The target is a right-handed beta helix domain-containing protein from Microcoleaceae.

Target sequence: MDGEGILMQECCGGTTVKNVMIKNNQGNAYIGLYKVQEINHATIENNQILGSDIFVMADTNNQPYRMNQVKIINNQVSGNILAKASLGGQGNEISGNRGNQGGKLEYSCSIEVNNNSGFNTQPCFPLR

Starting nanobody, numbered sequentially along the chain: EVQLVESGGGLVQAGGSLRLSCVASGIGASLDFMAWYRQPPGNERDWVATIVGRVTIYADSVKGRFTVSRDNAKNTLYLQMNSLEPEDTATYYCWDELREIWGQGTLVTVSS

Predicted complex (target, then binder):
Amino acid sequence: MDGEGILMQECCGGTTVKNVMIKNNQGNAYIGLYKVQEINHATIENNQILGSDIFVMADTNNQPYRMNQVKIINNQVSGNILAKASLGGQGNEISGNRGNQGGKLEYSCSIEVNNNSGFNTQPCFPLR
Amino acid sequence: EVQLVESGGGLVQAGGSLRLSCVASGIGASLDFMAWYRQPPGNERDWVATIVGRVTIYADSVKGRFTVSRDNAKNTLYLQMNSLEPEDTATYYCWDELREIWGQGTLVTVSS
């Protein structure tokens, strides 16, 4: 397994991710937005992820983390798409993505999900 | 309801190794997005490692010494801890990122 990927992660303090565009990448590298205090206006679009995953989530363990206006759109992903909105997260969307039946699409019930194909889907998660 | 139960903690000498397990059970249990945290005596919980899909991510303090893995057929998450140091002494918890569920914890004590 390669360890390569695009990762936006905060280890040691609050960071806000705003107006991020991750577009038109091709390869086996994963794309992750994880353990950041706030994600606001992030677009992951038209990427081809061969053999890995897209994951996006606020870290709700120790602090309120926010996730708003995150778009995962029109990607080709052989692995999973996993997205968990923060409590109260708005405007988040997973649309038009294509898999190869090798991965799962798992998401919070507040996320708008349309026109995805080729994933093993599960019921959405209610936030707690 | 999903439940997480850690095991494998104990007393180990510095430089030793230990493998922790976390078994997930219950309706809807899965290991798709899991993490290990630890809480040293008298301190807050600290993030240790995360496994999501095919990706593993480690805190700098454990990178190269700890390895997270899982066995989906057994619904079990593992943390292999090598080259243990006294600073690794803590109660270790597994955490289900998607469902926001903690395990009960397992105590690891590393003696010098």

All structures and binding effects described here are predicted by computation, not measured in a laboratory.

The first trial puts aspartate in place of the binder's Leu98, a CDR3 residue that rests against the target's Lys84 and Phe125. The swap is predicted to be deleterious. Asp98 still touches Phe125 and forms a backbone hydrogen bond to Lys84, but its negative charge lies near the target's Glu106. Repulsion and a smaller nonpolar surface probably explain the loss.

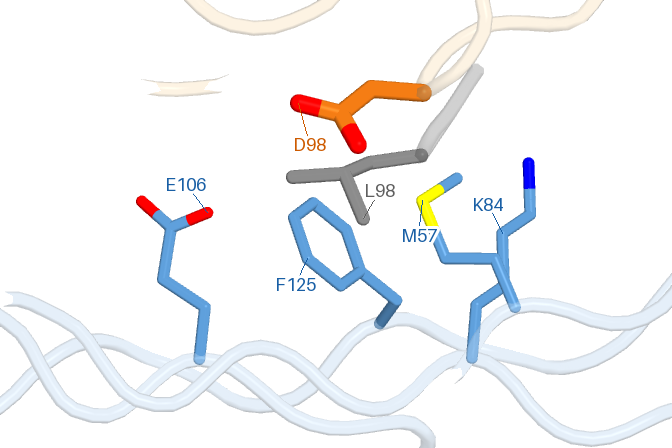
Aspartate (orange) in place of the binder's Leu98 (gray), with target residues Met57, Lys84, Glu106 and Phe125 in blue. Throughout, dashed lines are the polar contacts of just the one model drawn; the text counts only contacts that most of the models share.

Three CDR1 swaps come together next: phenylalanine in place of Asp32, tyrosine in place of Phe33 and tryptophan in place of Ala35. Asp32 forms a salt bridge with the target's Lys104, Phe33 sits against its Tyr34, Phe55, Met57 and Leu82, and Ala35 grazes Tyr34. The combination is predicted to destabilize the complex greatly. No reliable binding arrangement emerges, so there are no new contacts to interpret and no single swap can be blamed.

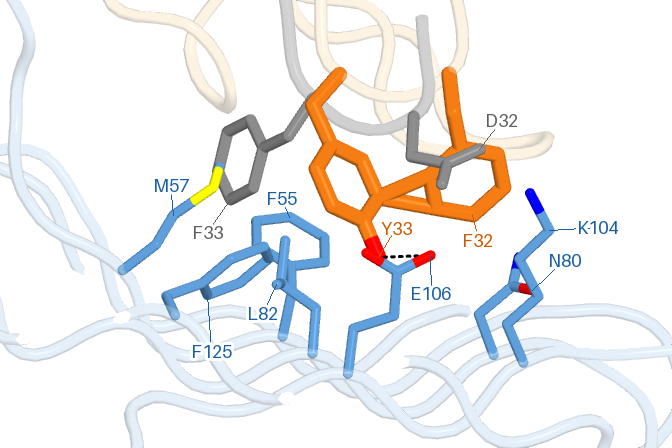
Tyrosine in place of Phe33 and phenylalanine in place of Asp32, with target residues including Phe55, Leu82 and Lys104.

Glutamate in place of Leu98 revisits the CDR3 contact with the target's Lys84 and Phe125. It is predicted to be deleterious. Glu98 reaches Phe125 but gives up Lys84 and, like aspartate, brings a negative charge close to Glu106. This patch appears to suit neither acid, so Leu98 stays.

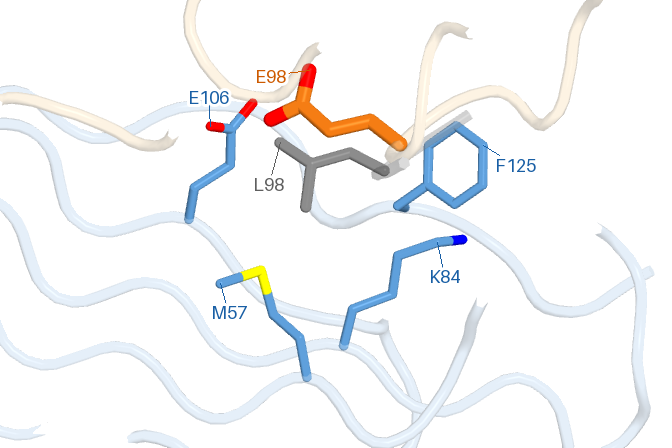
Glutamate in place of Leu98, with the target's Met57, Lys84, Glu106 and Phe125.

In CDR2, histidine is tried in place of Arg54, which touches the target's Gly51 and makes a backbone hydrogen bond to Asp53. The swap is predicted to be beneficial and enters the working design. His54 keeps the backbone bond, adds another hydrogen bond to Asp53 and lies against that residue. The compact ring seems better placed to engage this acid than the long, flexible arginine.

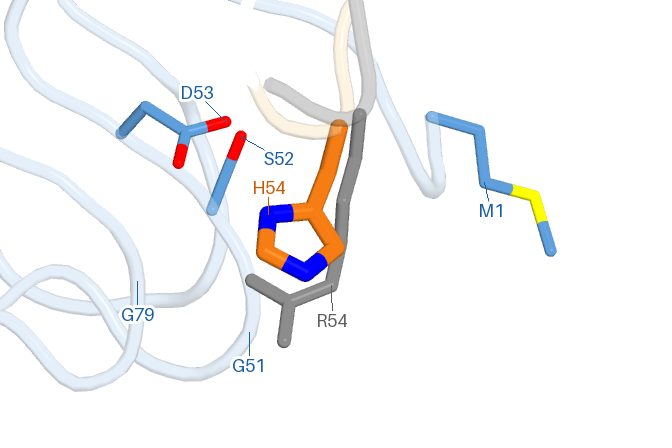
Histidine in place of Arg54, with target residues including Gly51, Ser52 and Asp53.

The next trial combines tryptophan in place of Thr50, phenylalanine in place of Val55 and tyrosine in place of Glu100. In CDR2, Thr50 hydrogen-bonds to the target's Tyr34 and Val55 touches its Tyr30 and Phe55, while Glu100 in CDR3 forms a salt bridge with Lys84. Together the swaps are predicted to be strongly deleterious. Trp50 spreads over Gln9, Cys11, Tyr34 and Lys35 without the hydrogen bond, the ring at position 55 keeps only Tyr30, and Tyr100 trades the salt bridge for a hydrogen bond and contact with Lys84 and Arg128. Any of these losses could contribute.

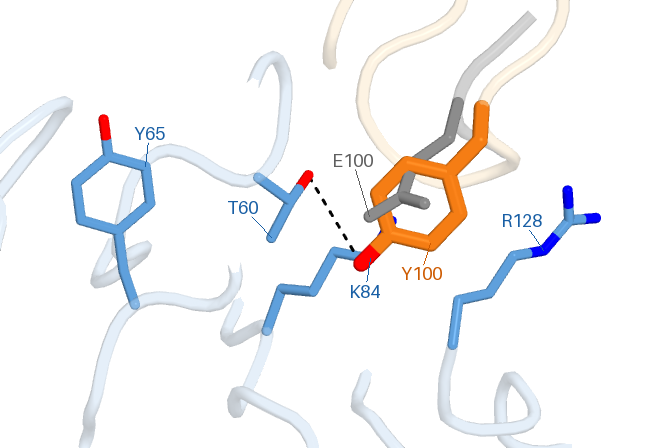
Tyrosine in place of Glu100, with the target's Thr60, Tyr65, Lys84 and Arg128.

Another set places phenylalanine in place of both Asp32 and Gly53, and threonine in place of Arg99. Asp32 pairs with the target's Lys104, whereas Gly53 in CDR2 only brushes Asp53 and Asn80, and Arg99 in CDR3 hardly reaches Phe125. A large destabilization of the complex is predicted. Phe53 meets the target's Asp53, Asn80 and Leu82, but the Lys104 salt bridge and both hydrogen bonds from the binder's His54 disappear, and Thr99 contributes little contact. The new ring at position 53 may displace its neighbor, although the swaps cannot be separated.

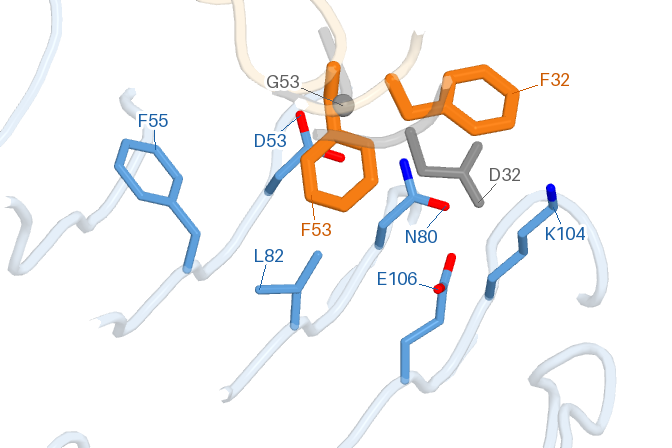
Phenylalanine in place of Asp32 and of Gly53, with target residues including Asp53, Asn80 and Lys104.

Alanine in place of Gly53, serine in place of Thr56 and tryptophan in place of Leu98 are then tested together. Gly53 skims the target's Asp53 and Asn80, Thr56 in CDR2 has no lasting contact, and Leu98 now touches only Phe125. The set is predicted to stabilize the complex, and all three swaps are carried forward. Ala53 settles against Asp53 and Asn80, while Ser56 makes no steady contact. Trp98 covers the target's Leu82, Ala83, Lys84, Glu106, Tyr107 and Phe125, a broad footprint that may account for much of the gain.

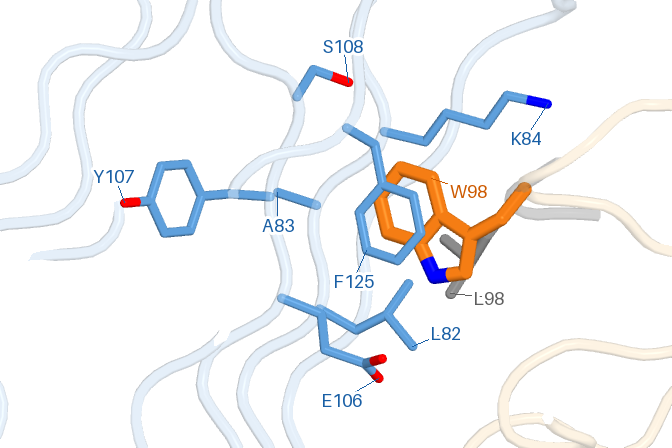
Tryptophan in place of Leu98, with target residues including Leu82, Lys84, Tyr107 and Phe125.

Leucine in place of Trp98 then reverses just the swap that spans the target from Leu82 to Phe125. The reversal is predicted to be deleterious. Leu98 retains only Phe125, and the binder's Val52 and Ala53 also lose their respective contacts with Leu82 and Asp53. This isolates a benefit from tryptophan, probably because its large, uncharged ring fills space that leucine leaves empty.

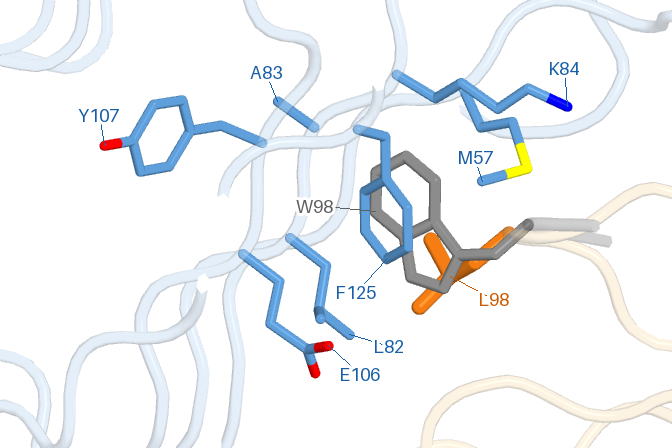
Leucine in place of Trp98, with target residues including Leu82, Lys84, Tyr107 and Phe125.

Tryptophan in place of Thr50 is now tried alone, replacing the residue that touches and hydrogen-bonds to the target's Tyr34. It is predicted to destabilize the complex. Trp50 contacts Tyr34 and Lys35 but lacks the hydrogen bond. In the binder's framework, Tyr37 loses its bond to Lys35 and Trp47 parts from Gln9 and Tyr34, which suggests that the bulky ring disturbs a closely fitted region.

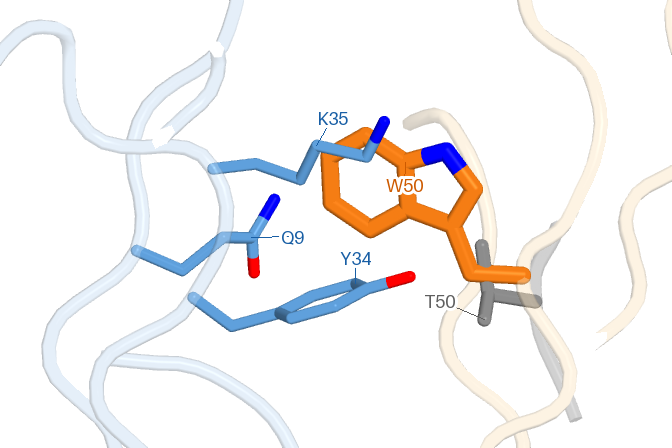
Tryptophan in place of Thr50, with the target's Gln9, Tyr34 and Lys35.

The following trial puts leucine in place of Ile57, a CDR2 residue lying against the target's Leu7 and Tyr34. The swap is predicted to be beneficial and joins the working design. Leu57 keeps both contacts and also reaches the target's Phe55, although the binder's Glu100 loses a salt bridge with Arg128. Branching farther from the backbone probably fits the same hydrophobic volume better to this patch.

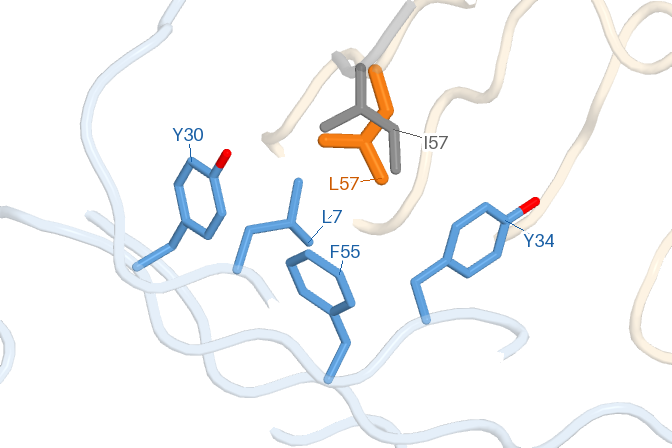
Leucine in place of Ile57, with the target's Leu7, Tyr30, Tyr34 and Phe55.

Nearby, leucine goes in place of Val55, which rests on the target's Tyr30 and Phe55. The predicted effect is strongly deleterious. Leu55 touches the same two rings, so its own contacts do not explain the result. The binder's Leu57 does lose the target's Leu7, hinting that a larger side chain at position 55 shifts the loop.

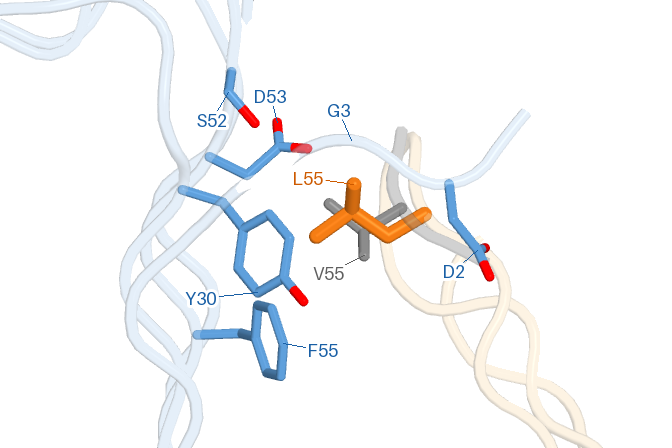
Leucine in place of Val55, with target residues including Tyr30, Asp53 and Phe55.

Tryptophan in place of Glu100 alters the CDR3 residue that forms a salt bridge with the target's Lys84. This is predicted to destabilize the complex severely. Trp100 lies against Lys84 but cannot balance its charge, and the binder's Glu97 loses its own salt bridge to that lysine. Charge pairing seems to matter more here than aromatic surface, consistent with the earlier set containing Tyr100.

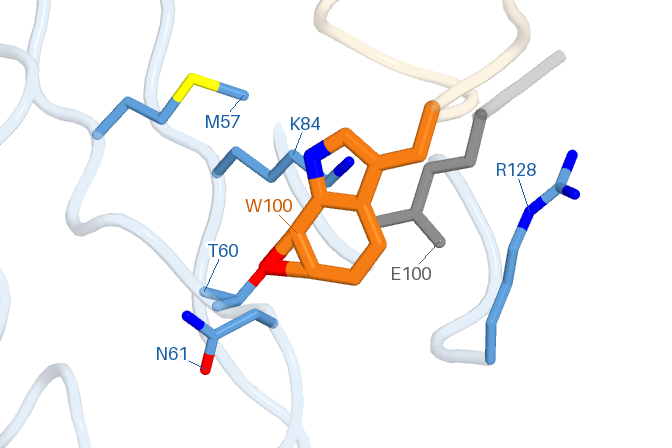
Tryptophan in place of Glu100, with target residues including Thr60, Lys84 and Arg128.

Back in CDR1, arginine is tested in place of Phe33, whose ring now touches the target's Tyr34, Met57, Leu82 and Lys84. The swap is predicted to be highly deleterious. Arg33 forms a salt bridge with Glu106 but abandons all four of those contacts. One new charge pair apparently cannot compensate for vacating a largely nonpolar site.

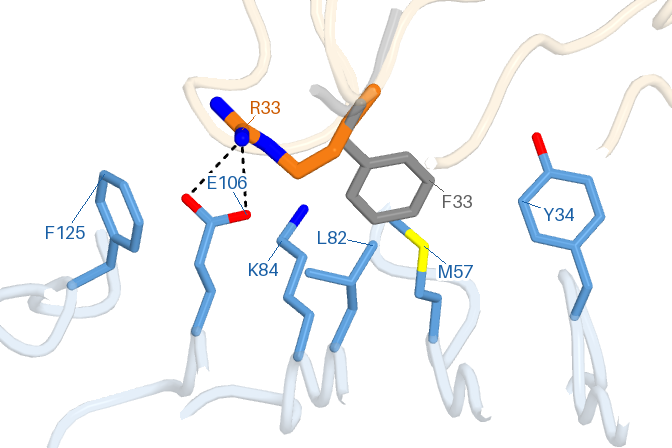
Arginine in place of Phe33, with target residues including Tyr34, Met57, Leu82 and Glu106.

Methionine in place of Phe33 offers the same four target residues a flexible, nonpolar side chain. It is predicted to be deleterious, though less so than arginine. Met33 keeps Met57 and Leu82 but misses Tyr34 and Lys84, and the binder's Val52 and Trp98 both lose Leu82. The site probably needs the breadth of the phenyl ring as well as its hydrophobicity.

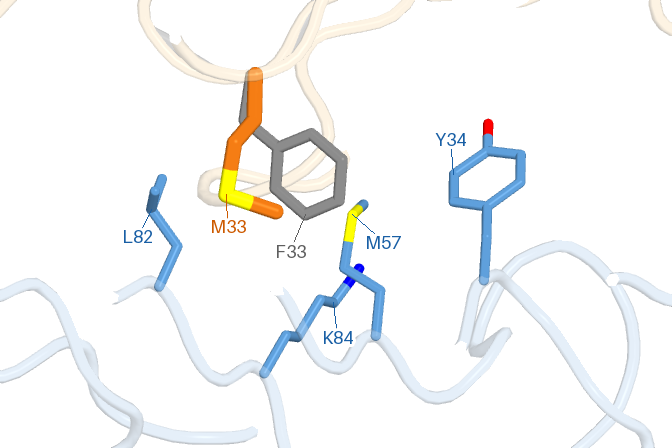
Methionine in place of Phe33, with the target's Tyr34, Met57, Leu82 and Lys84.

A further trial combines lysine in place of Ser56 with serine in place of both Leu57 and Arg99. Ser56 now makes a backbone hydrogen bond to the target's Asp2, Leu57 contacts Leu7, Tyr34 and Phe55, and Arg99 grazes Phe125 and Arg128. The combination is predicted to destabilize the complex greatly. Lys56 scarcely meets Asp2 and Ser57 has no persistent contact, while Ser99 gains a backbone hydrogen bond to Arg128. Emptying the hydrophobic patch at position 57 is a plausible cause, but is not tested alone.

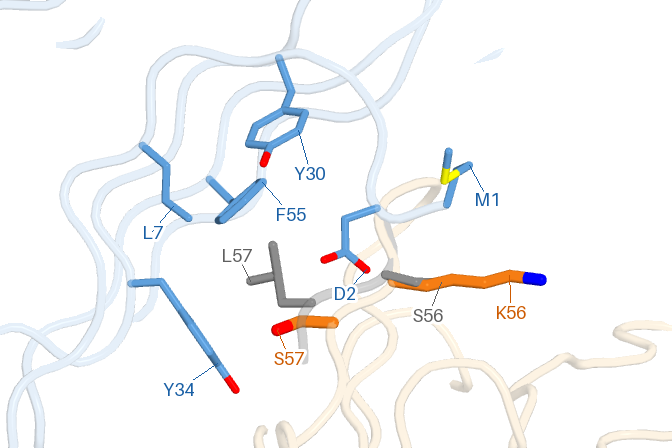
Serine in place of Leu57 and lysine in place of Ser56, with target residues including Asp2, Leu7, Tyr34 and Phe55.

Tyrosine in place of Val55 returns to the contact with the target's Tyr30 and Phe55. The swap is predicted to be strongly deleterious. Tyr55 touches Tyr30 and Asp53 and hydrogen-bonds to Ser52, but loses the target's Phe55, while the binder's Phe33 and Val52 part from Leu82. Every larger residue tried here fares poorly, suggesting that space is limited.

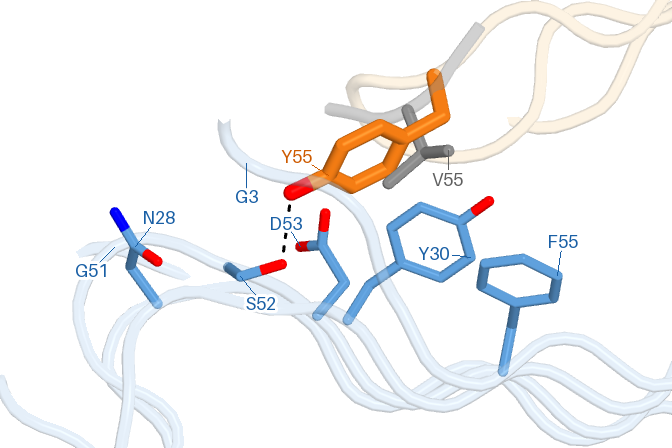
Tyrosine in place of Val55, with target residues including Tyr30, Ser52, Asp53 and Phe55.

The best design overall carries Ala53, His54, Ser56, Leu57 and Trp98. Its modelled interface is confident, and its complex is predicted to be far more stable than the starting one.

Final sequence: EVQLVESGGGLVQAGGSLRLSCVASGIGASLDFMAWYRQPPGNERDWVATIVAHVSLYADSVKGRFTVSRDNAKNTLYLQMNSLEPEDTATYYCWDEWREIWGQGTLVTVSS

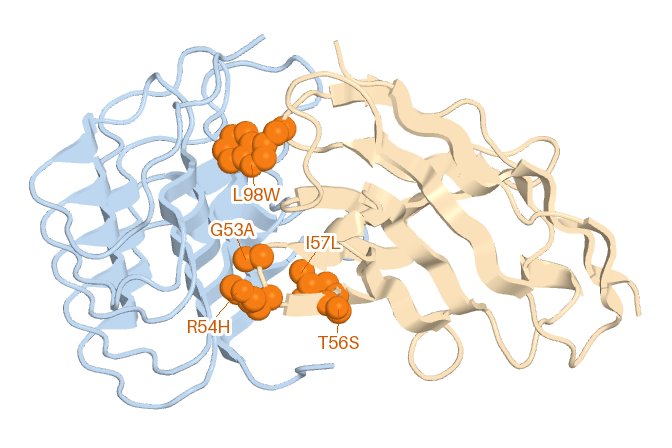
The final complex, with the target in pale blue, the binder in pale orange and the side chains that differ from the start as orange spheres.

The predictions favor a binder that covers the target's nonpolar surface with closely matched shapes: phenylalanine at position 33 against Tyr34, Met57 and Leu82, tryptophan at 98 between Leu82 and Phe125, leucine at 57 against Leu7, Tyr34 and Phe55, and a compact valine at 55 beside Tyr30. Around these, they favor threonine at 50 to hydrogen-bond with the target's Tyr34, histidine at 54 to engage Asp53, and glutamate at 100 to pair with Lys84. The binder's Asp32 and Glu97 also pair with target lysines, and Ala53 and Ser56 are accommodated, but none of these four is tested alone. The predictions argue against acids at position 98 near the target's Glu106, extra bulk at 50 or 55, arginine or methionine at 33, and trading the charge at 100 for an aromatic ring.